Interviewer: The target is an Immunity protein 30 domain-containing protein from Myroides, and the sequence may cover only one of its domains.
Target sequence: MKTTEDLALQLFTTRLMTSEEEVEQFEEALALLYQQEKIEHLPLFLSVLDDRTEQEEVMYGVLHAIESYASTLGFSKYIELILAAMDSFQEQAEEWKELIFLRMINSEACFDDLLRLVSQQHKEELKEELRLIFLRIIQRNEAKFGSSCRLLLSALDHSN
The starting binder, a 94-residue minibinder, is our first template: MRFYYEPEAERLYKKINEELGGKVDEDFLQRLFRLLTRIAPEHFFEMLSAIYDLMDAILNGGDVEEVLEKIKEKLDLSDSEIEKIRKLLEEYKQ

The two are predicted to dock like this:
Amino acid sequence: MKTTEDLALQLFTTRLMTSEEEVEQFEEALALLYQQEKIEHLPLFLSVLDDRTEQEEVMYGVLHAIESYASTLGFSKYIELILAAMDSFQEQAEEWKELIFLRMINSEACFDDLLRLVSQQHKEELKEELRLIFLRIIQRNEAKFGSSCRLLLSALDHSN
Amino acid sequence: MRFYYEPEAERLYKKINEELGGKVDEDFLQRLFRLLTRIAPEHFFEMLSAIYDLMDAILNGGDVEEVLEKIKEKLDLSDSEIEKIRKLLEEYKQ
């Protein structure tokens, strides 16, 4: 039987998915970890996201596993856990990280919780990271996201 | 091990079986999930409800076209994008 540590290592080491064997190993580990339905796996899933993956469509499975925690925990708790685990993202996961926040912003019910929790942040490193994320989302599509992201940026300026 | 595993499709498949009184083809659900991820990458939470509502209409004799119009608005889809969903549905009709 593979342990959680074995599955986590398998998922991480195969995340670039440069061969069919790596895809199969990645998906095996993802399925087995996801089926355990443990909150403690959220930082592990975040650490696996990688913009360099050759199999973007398969990597969406990890993203969906992450976002499924909102369905089980509610938006507020999900956002809290993401913000608490921001250090789990690899340096090479900036596009996936941006997408996580973009999909929160694009959900009307989730946005109110995001705005509130952002206004409660006190750590300057985290606030600067969030600021950069929201600015990139504005640049992606200002007509769609400009108003929402400017509210978030204002909330960061008042979060002390 | 399945190629192109979608974990939320698995959870949603169980929910559909438990709540909607019928069985959807798991391969079809996986393909629908992958299609929606590709055409509506900026939505997740609305995608889940869209898939559930579409399966409800299919399994329980609802107005599939009315549901497709609601999905189009909910996910910001173009006419050509909603047509891709319609074509996928036609592939799986009996």
Every structure and every effect we discuss is computed by a structure prediction model, not measured, and real binding may differ.
The first mutant carries E8K and E42F. What do those residues touch beforehand?

Designer: Glu8, in the binder's first helix, packs on target His64 and Ser68 and hydrogen-bonds to Ser68. Glu42, in a loop, packs on target Leu102 and Phe145, forms salt bridges with Arg140 and Lys144, and hydrogen-bonds to Asn106 through its backbone. Of a stronger or a weaker binder, the prediction says weaker, by a large margin, so the template stays. The model can't settle on a way to dock this mutant, so there are no new contacts to read. E42F removes a negative charge facing two positive ones, which may contribute, but the pair isn't separated.

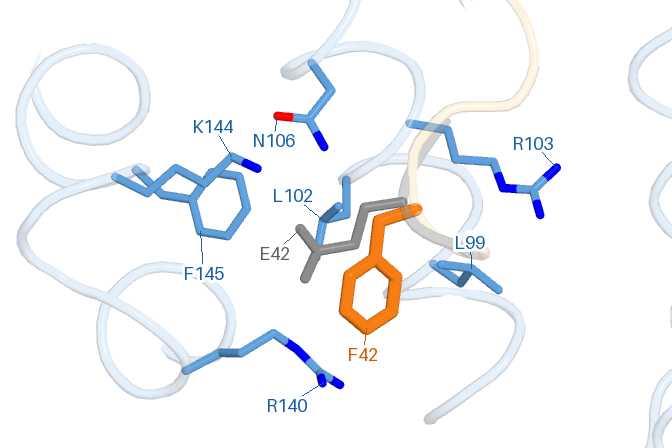
E42F, with the old glutamate gray, the new phenylalanine orange and target residues, including Arg140, Lys144 and Phe145, blue. Dashes in these pictures mark polar contacts in a single prediction; the text counts only contacts that most of the models share.

Interviewer: Next, R11M and E46Q. Does this pair make the binder stickier?

Designer: Arg11, in the first helix, hydrogen-bonds to target Tyr34. Glu46, in the third helix, packs on and hydrogen-bonds to target Ser107. The mutant is predicted to be far less sticky, and the template is kept. Its placement on the target is too uncertain to interpret. Methionine can't replace arginine's charge or hydrogen bonding, a plausible factor, though E46Q could matter too.

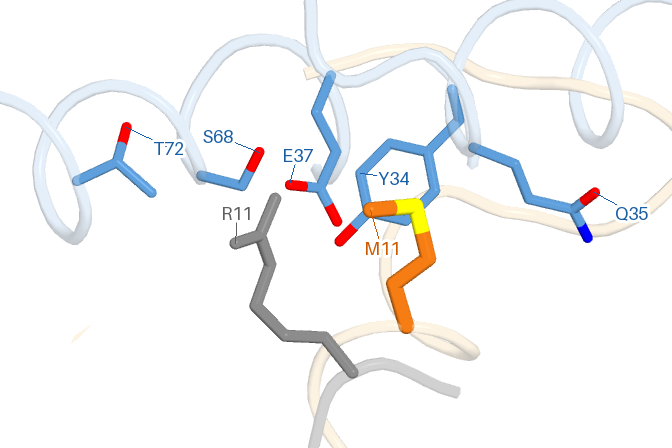
R11M laid onto the earlier design's pose, near target Tyr34, Gln35 and Glu37.

Interviewer: Then P7W with F44Q. Does that reduce affinity?

Designer: Pro7, at the start of the first helix, packs on target Tyr34, Gly61 and Ala65, and its backbone hydrogen-bonds to Tyr34. Phe44, in the third helix, packs on target His64, Glu67 and Arg103. Yes, predicted affinity drops severely, and the template is unchanged. Again, no trustworthy docked arrangement emerges. Tryptophan is much bulkier than proline, and glutamine is polar where phenylalanine is aromatic. Either change could be responsible.

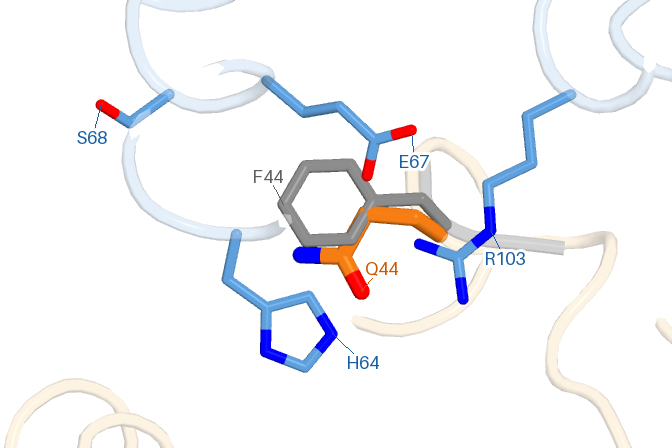
F44Q, with target His64, Glu67 and Arg103 nearby.

Interviewer: The next mutant has L48F and D76G. Better, worse or a tie?

Designer: Leu48, in the third helix, only grazes target Ser71. Asp76, in a loop, forms a salt bridge with target Lys144. The predicted tag is worse, by a lot, so the template holds. Neither new residue keeps a steady contact. Binder Phe45 picks up target Tyr78 and Arg103, but Glu42 loses its salt bridge with Arg140 and its packing on Phe145, and Glu46 no longer packs on Ser107. Glycine has no charge to offer Lys144, which may be part of the loss.

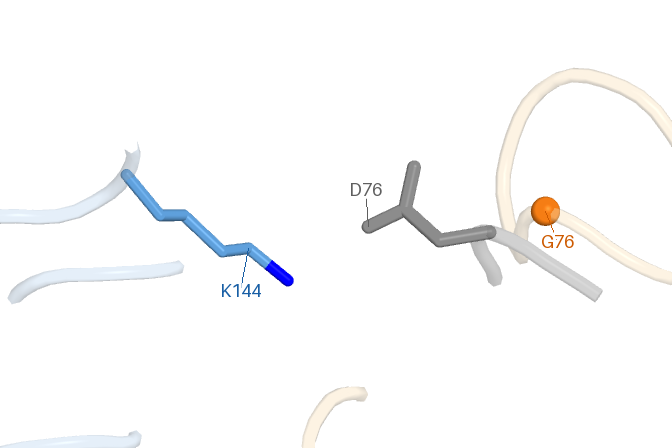
D76G, opposite target Lys144.

Interviewer: Now a single swap, E10D. How would the binder fare with it?

Designer: Glu10, in the first helix, makes only marginal contact with target Tyr34 and Gln35. The mutant is expected to be on par with the template, which we keep. Asp10 has no steady target contact. Aspartate is shorter but keeps the charge, and there was little contact to lose.

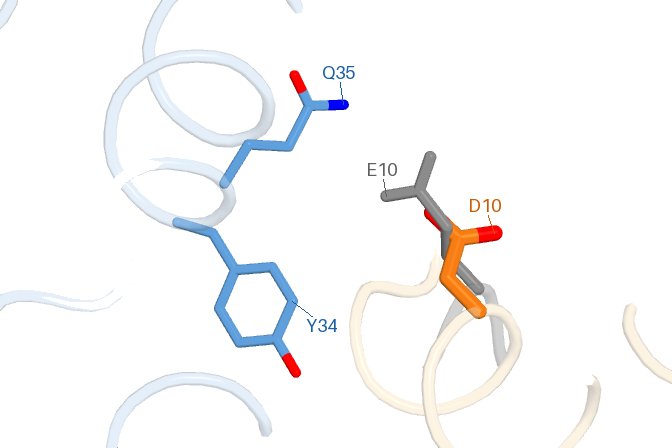
E10D, beside target Tyr34 and Gln35.

Interviewer: M1K and E8V together: a gain or a loss?

Designer: Met1, in the leading loop, touches nothing steadily. Glu8 has the contacts with target His64 and Ser68 described earlier. The prediction is neither gain nor loss, and the template remains. Lys1 is still free of the target, while Val8 packs on target Leu30, Tyr34, His64 and Ala65. Nearby, binder Glu6 gains contact with Gly61, including a hydrogen bond to its backbone, and Tyr4 packs on Gln55, but Tyr5 loses its packing on Glu27, Leu30 and Ala31. New nonpolar packing may offset what is lost.

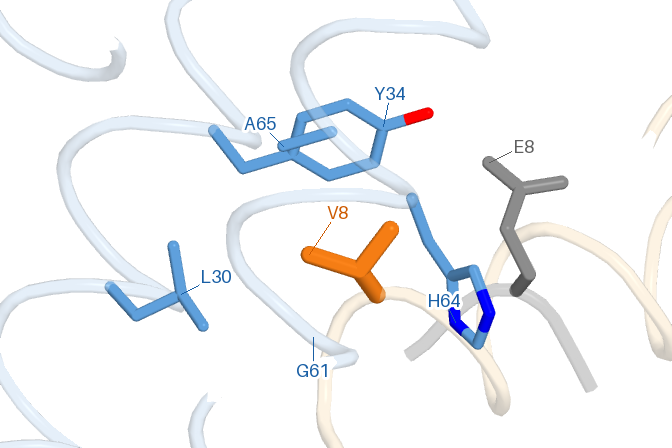
E8V, with the old binder laid onto the new pose, near target Leu30, His64 and Ala65.

Interviewer: Position 8 again, with E8A, plus F33R. Stronger or weaker?

Designer: Glu8 is still the residue on His64 and Ser68. Phe33, in the second helix, has no steady target contact. This mutant is predicted to be a much weaker binder, so the template stands. The model gives no dependable interface for it. Alanine is small and can't hydrogen-bond through its side chain, while F33R puts a charge where an aromatic ring was. The contacts can't say which matters more.

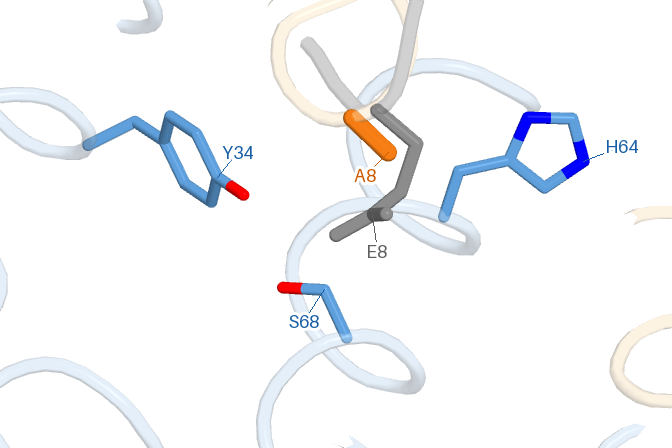
E8A, near target Tyr34, His64 and Ser68.

Interviewer: F45T, alone. Is the binder likely to be stickier?

Designer: Phe45, in the third helix, packs on target Glu67, Ala70 and Phe75. With threonine there, the binder is predicted to be far less sticky, and the template is retained. The docked position becomes unreliable. This swap stands alone, so the loss is its own. Threonine is smaller and has no aromatic ring, so it probably can't fill the same space.

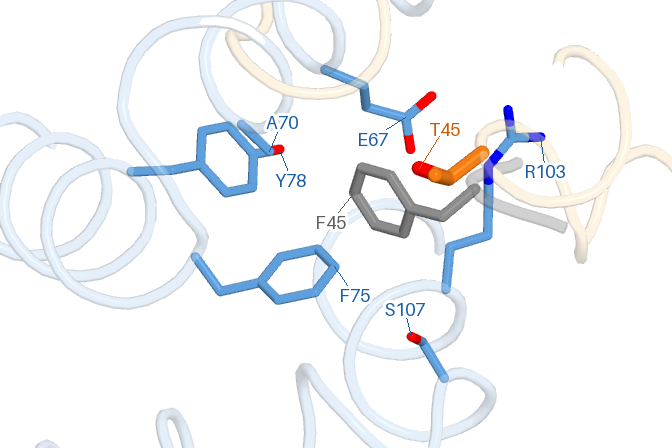
F45T laid onto the earlier design's pose, among target Glu67, Ala70 and Phe75.

Interviewer: Next door, F44G. Does it reduce affinity?

Designer: Phe44 packs on target His64, Glu67 and Arg103. No, the swap is predicted to raise affinity, and this mutant becomes the new template. Gly44 itself just skims Glu67 and Arg103. Its neighbor Phe45 gains packing on target Tyr78, Arg103 and Met104. Removing a bulky side chain may let Phe45 settle in more fully. The earlier F44Q came with P7W, so it doesn't contradict that.

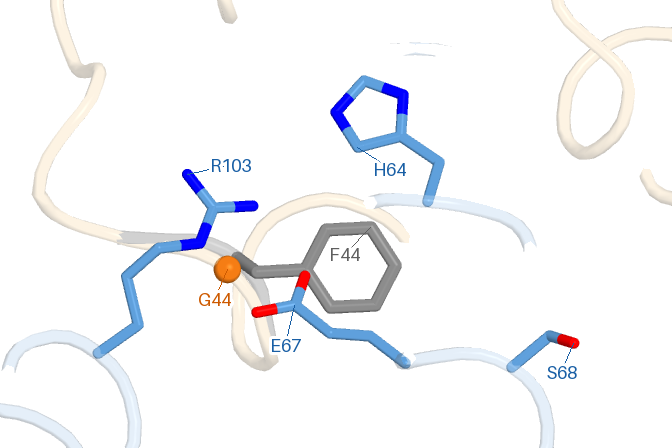
F44G, beside target His64, Glu67 and Arg103.

Interviewer: On that new template, E10D returns, joined by F45M. Which tag?

Designer: Glu10 now hydrogen-bonds to target Gln35. Phe45 packs on target Glu67, Ala70, Phe75, Tyr78, Arg103, Met104 and Ser107. The predicted tag is worse, and the template keeps its place. Asp10 has no steady contact, and Met45 keeps only Glu67, Phe75, Arg103 and Ser107. Elsewhere, binder Arg2 gains a salt bridge with target Glu20 and Pro7 packs on Leu30, while Phe3 loses Val23 and Tyr4 loses its backbone hydrogen bond to Glu27. Methionine is greasy but not aromatic, which may explain the thinner packing, though E10D isn't excluded.

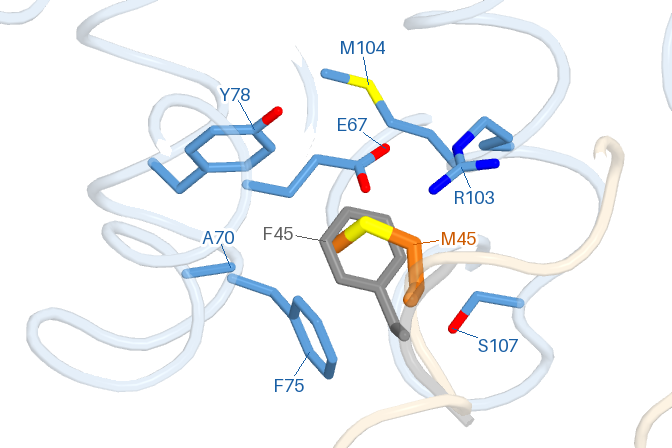
F45M, surrounded by target residues including Ala70, Phe75, Tyr78 and Met104.

Interviewer: E6V and P41A. How would that mutant fare?

Designer: Glu6, in a loop, packs on and hydrogen-bonds to target His64. Pro41, in another loop, hydrogen-bonds to target Arg103 through its backbone. The mutant is expected to do far worse than the template, which carries on unchanged. No pose can be relied on. Valine can't make Glu6's side-chain hydrogen bond, a possible cause, but P41A may share the blame.

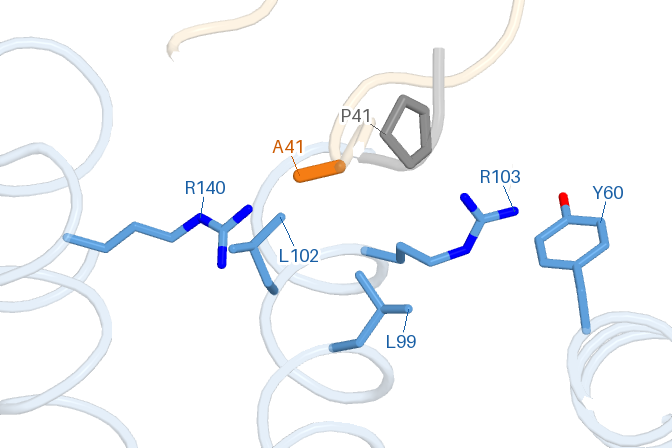
P41A, near target Leu102, Arg103 and Arg140.

Interviewer: E8H: gain or loss?

Designer: In this template, Glu8 hydrogen-bonds to target Tyr34 and packs on His64. Predicted binding shows neither a gain nor a loss, so the template stays. His8 still packs on His64 but drops the Tyr34 hydrogen bond. Phe3 also loses Val23, and Tyr4 its backbone bond to Glu27. The packing that survives may be enough.

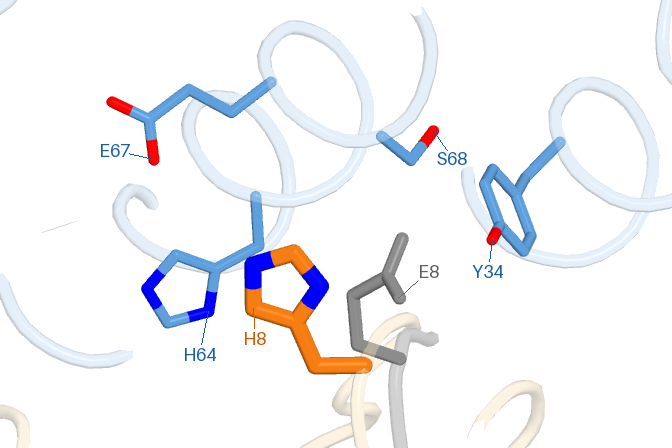
E8H, near target Tyr34, His64 and Ser68.

Interviewer: R34Q, in the second helix. Stronger or weaker?

Designer: Arg34 has no steady target contact. The prediction is neither: the mutant binds equivalently, and the template is kept. Gln34 is just as detached, and the only listed change is Phe3 losing target Val23. Losing a charge away from the interface seems to cost little.

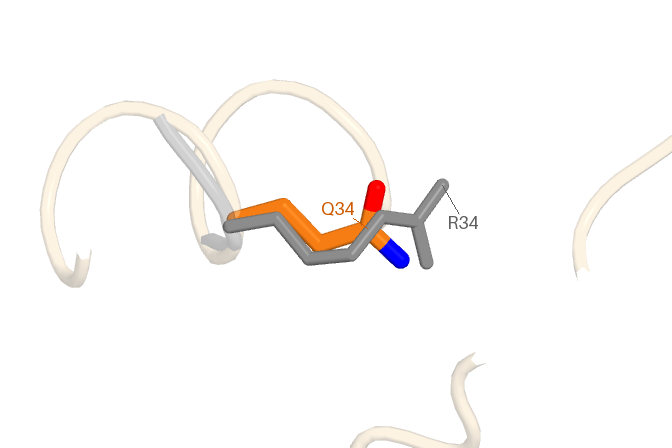
R34Q, with no target residue close enough to be drawn.

Interviewer: And E81Q, in the fifth helix. Stickier?

Designer: Glu81 doesn't contact the target steadily either. Stickiness is predicted to be unchanged, and so is the template. Gln81 makes no steady contact, which fits a position away from the interface.

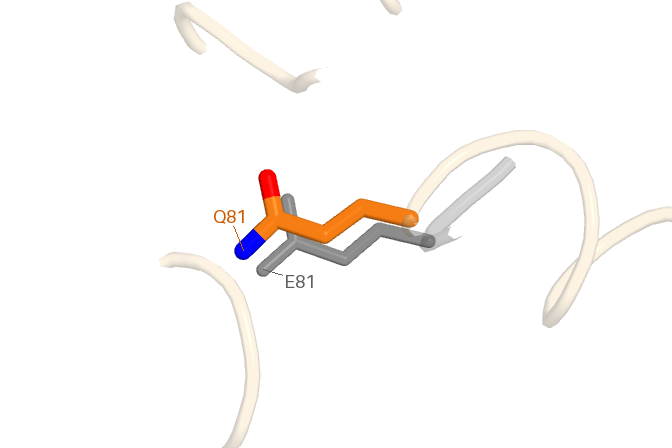
E81Q, with no target residue within drawing distance.

Interviewer: L29Y and K87R come together. Do they reduce affinity?

Designer: Leu29, in the second helix, and Lys87, in the fifth, both lack steady target contacts. No, the pair is predicted to raise affinity, and it gives us a new template. Yet Tyr29 and Arg87 don't touch the target steadily. Glu6 gains packing on target Gly61, and Pro7 on Leu30 and Ala31, while Phe3 loses Val23 and Tyr4 loses Glu57 and its backbone bond to Glu27. The contacts don't really explain the improvement or divide the credit.

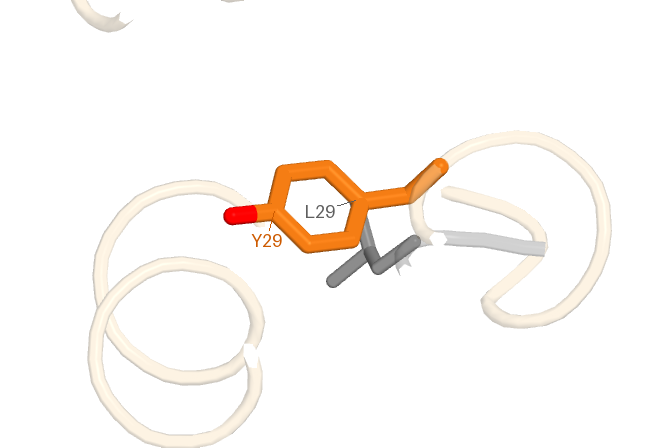
L29Y, with no target residue near enough to be drawn.

Interviewer: E8H again, now on this template. Better, worse or a tie?

Designer: Glu8 here hydrogen-bonds to target Tyr34 and packs on His64 and Ser68. The predicted tag is a tie, and the template stays. His8 keeps all of that and adds packing on Tyr34. Arg11 trades its hydrogen bond to target Ser71 for a salt bridge with Glu37, and Phe45 loses Met104. Histidine can both pack and hydrogen-bond, so it seems an adequate stand-in.

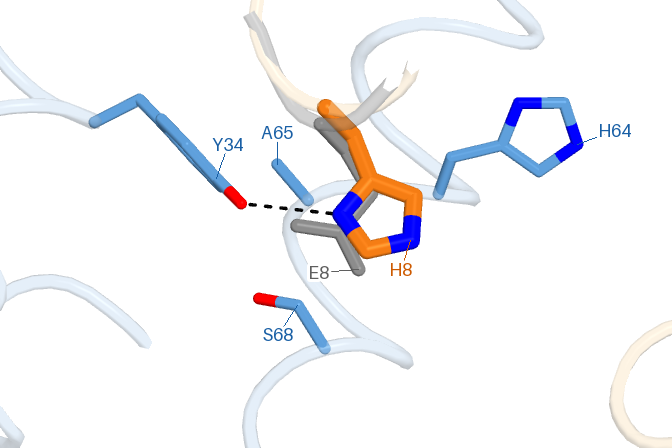
E8H on the newer template, near target Tyr34, His64, Ala65 and Ser68.

Interviewer: E6I with M55V. How would it fare?

Designer: Glu6 packs on target Gly61 and His64 and hydrogen-bonds to His64. Met55, in the third helix, has no steady contact. The mutant is expected to be worse than the template, which is kept. Ile6 still packs on His64 but loses Gly61 and the hydrogen bond; Val55 touches nothing steadily. Tyr4 gains target Gln55, Glu57 and Val58, while Arg11 loses Ser71 and Phe45 loses Met104. Isoleucine's nonpolar side chain can't replace that hydrogen bond, a likely but not isolated cause.

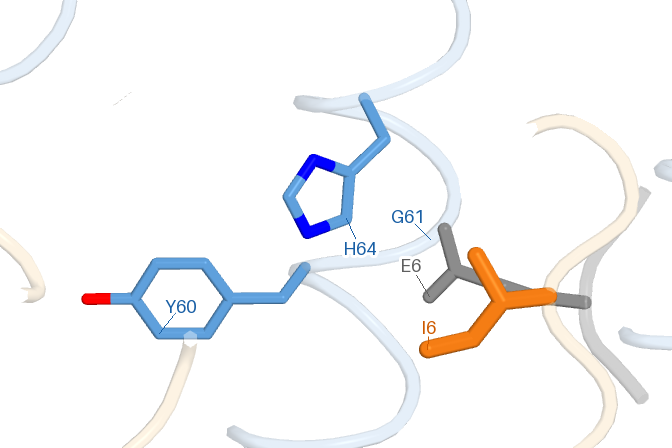
E6I, near target Tyr60, Gly61 and His64.

Interviewer: So which design stands as the overall best?

Designer: The template carrying F44G, L29Y and K87R. It is predicted to bind far better than the starting design.
Final sequence: MRFYYEPEAERLYKKINEELGGKVDEDFYQRLFRLLTRIAPEHGFEMLSAIYDLMDAILNGGDVEEVLEKIKEKLDLSDSEIEKIRRLLEEYKQ

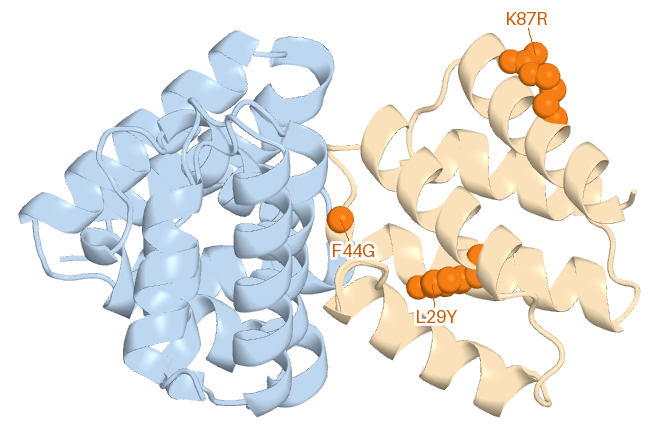
The whole final complex, target pale blue and binder pale orange, with the side chains that differ from the start as orange spheres.

Interviewer: What does this target want from a binder?

Designer: The predictions most clearly favor a large aromatic at position 45, packed among target Glu67, Ala70, Phe75, Tyr78, Arg103 and Met104. Threonine alone fails badly there, and methionine does worse alongside E10D. Beside it, position 44 favors glycine over phenylalanine.

Position 6 appears to want a hydrogen-bonding, acidic side chain for target His64. Both nonpolar replacements fare worse, though each has a companion swap. Acidic residues at 42 and 76 suit target Lys144, with Glu42 also reaching Arg140, and Arg38 pairs with target Glu57. Keeping those charges is sensible, but none is tested alone, and Arg38 isn't tested at all. The same caution covers Pro7, Arg11, Pro41 and Glu46.

Position 8 is more forgiving: histidine ties twice, and valine ties alongside M1K. Lysine and alanine appear only in failing pairs, so they remain unresolved. E10D, R34Q and E81Q also look tolerable. What the predictions advise against is shrinking the aromatic at 45, or giving up polar and charged partners at the interface without a replacement. And L29Y with K87R is a reminder that changes without direct contacts can still matter, for reasons the contacts don't show.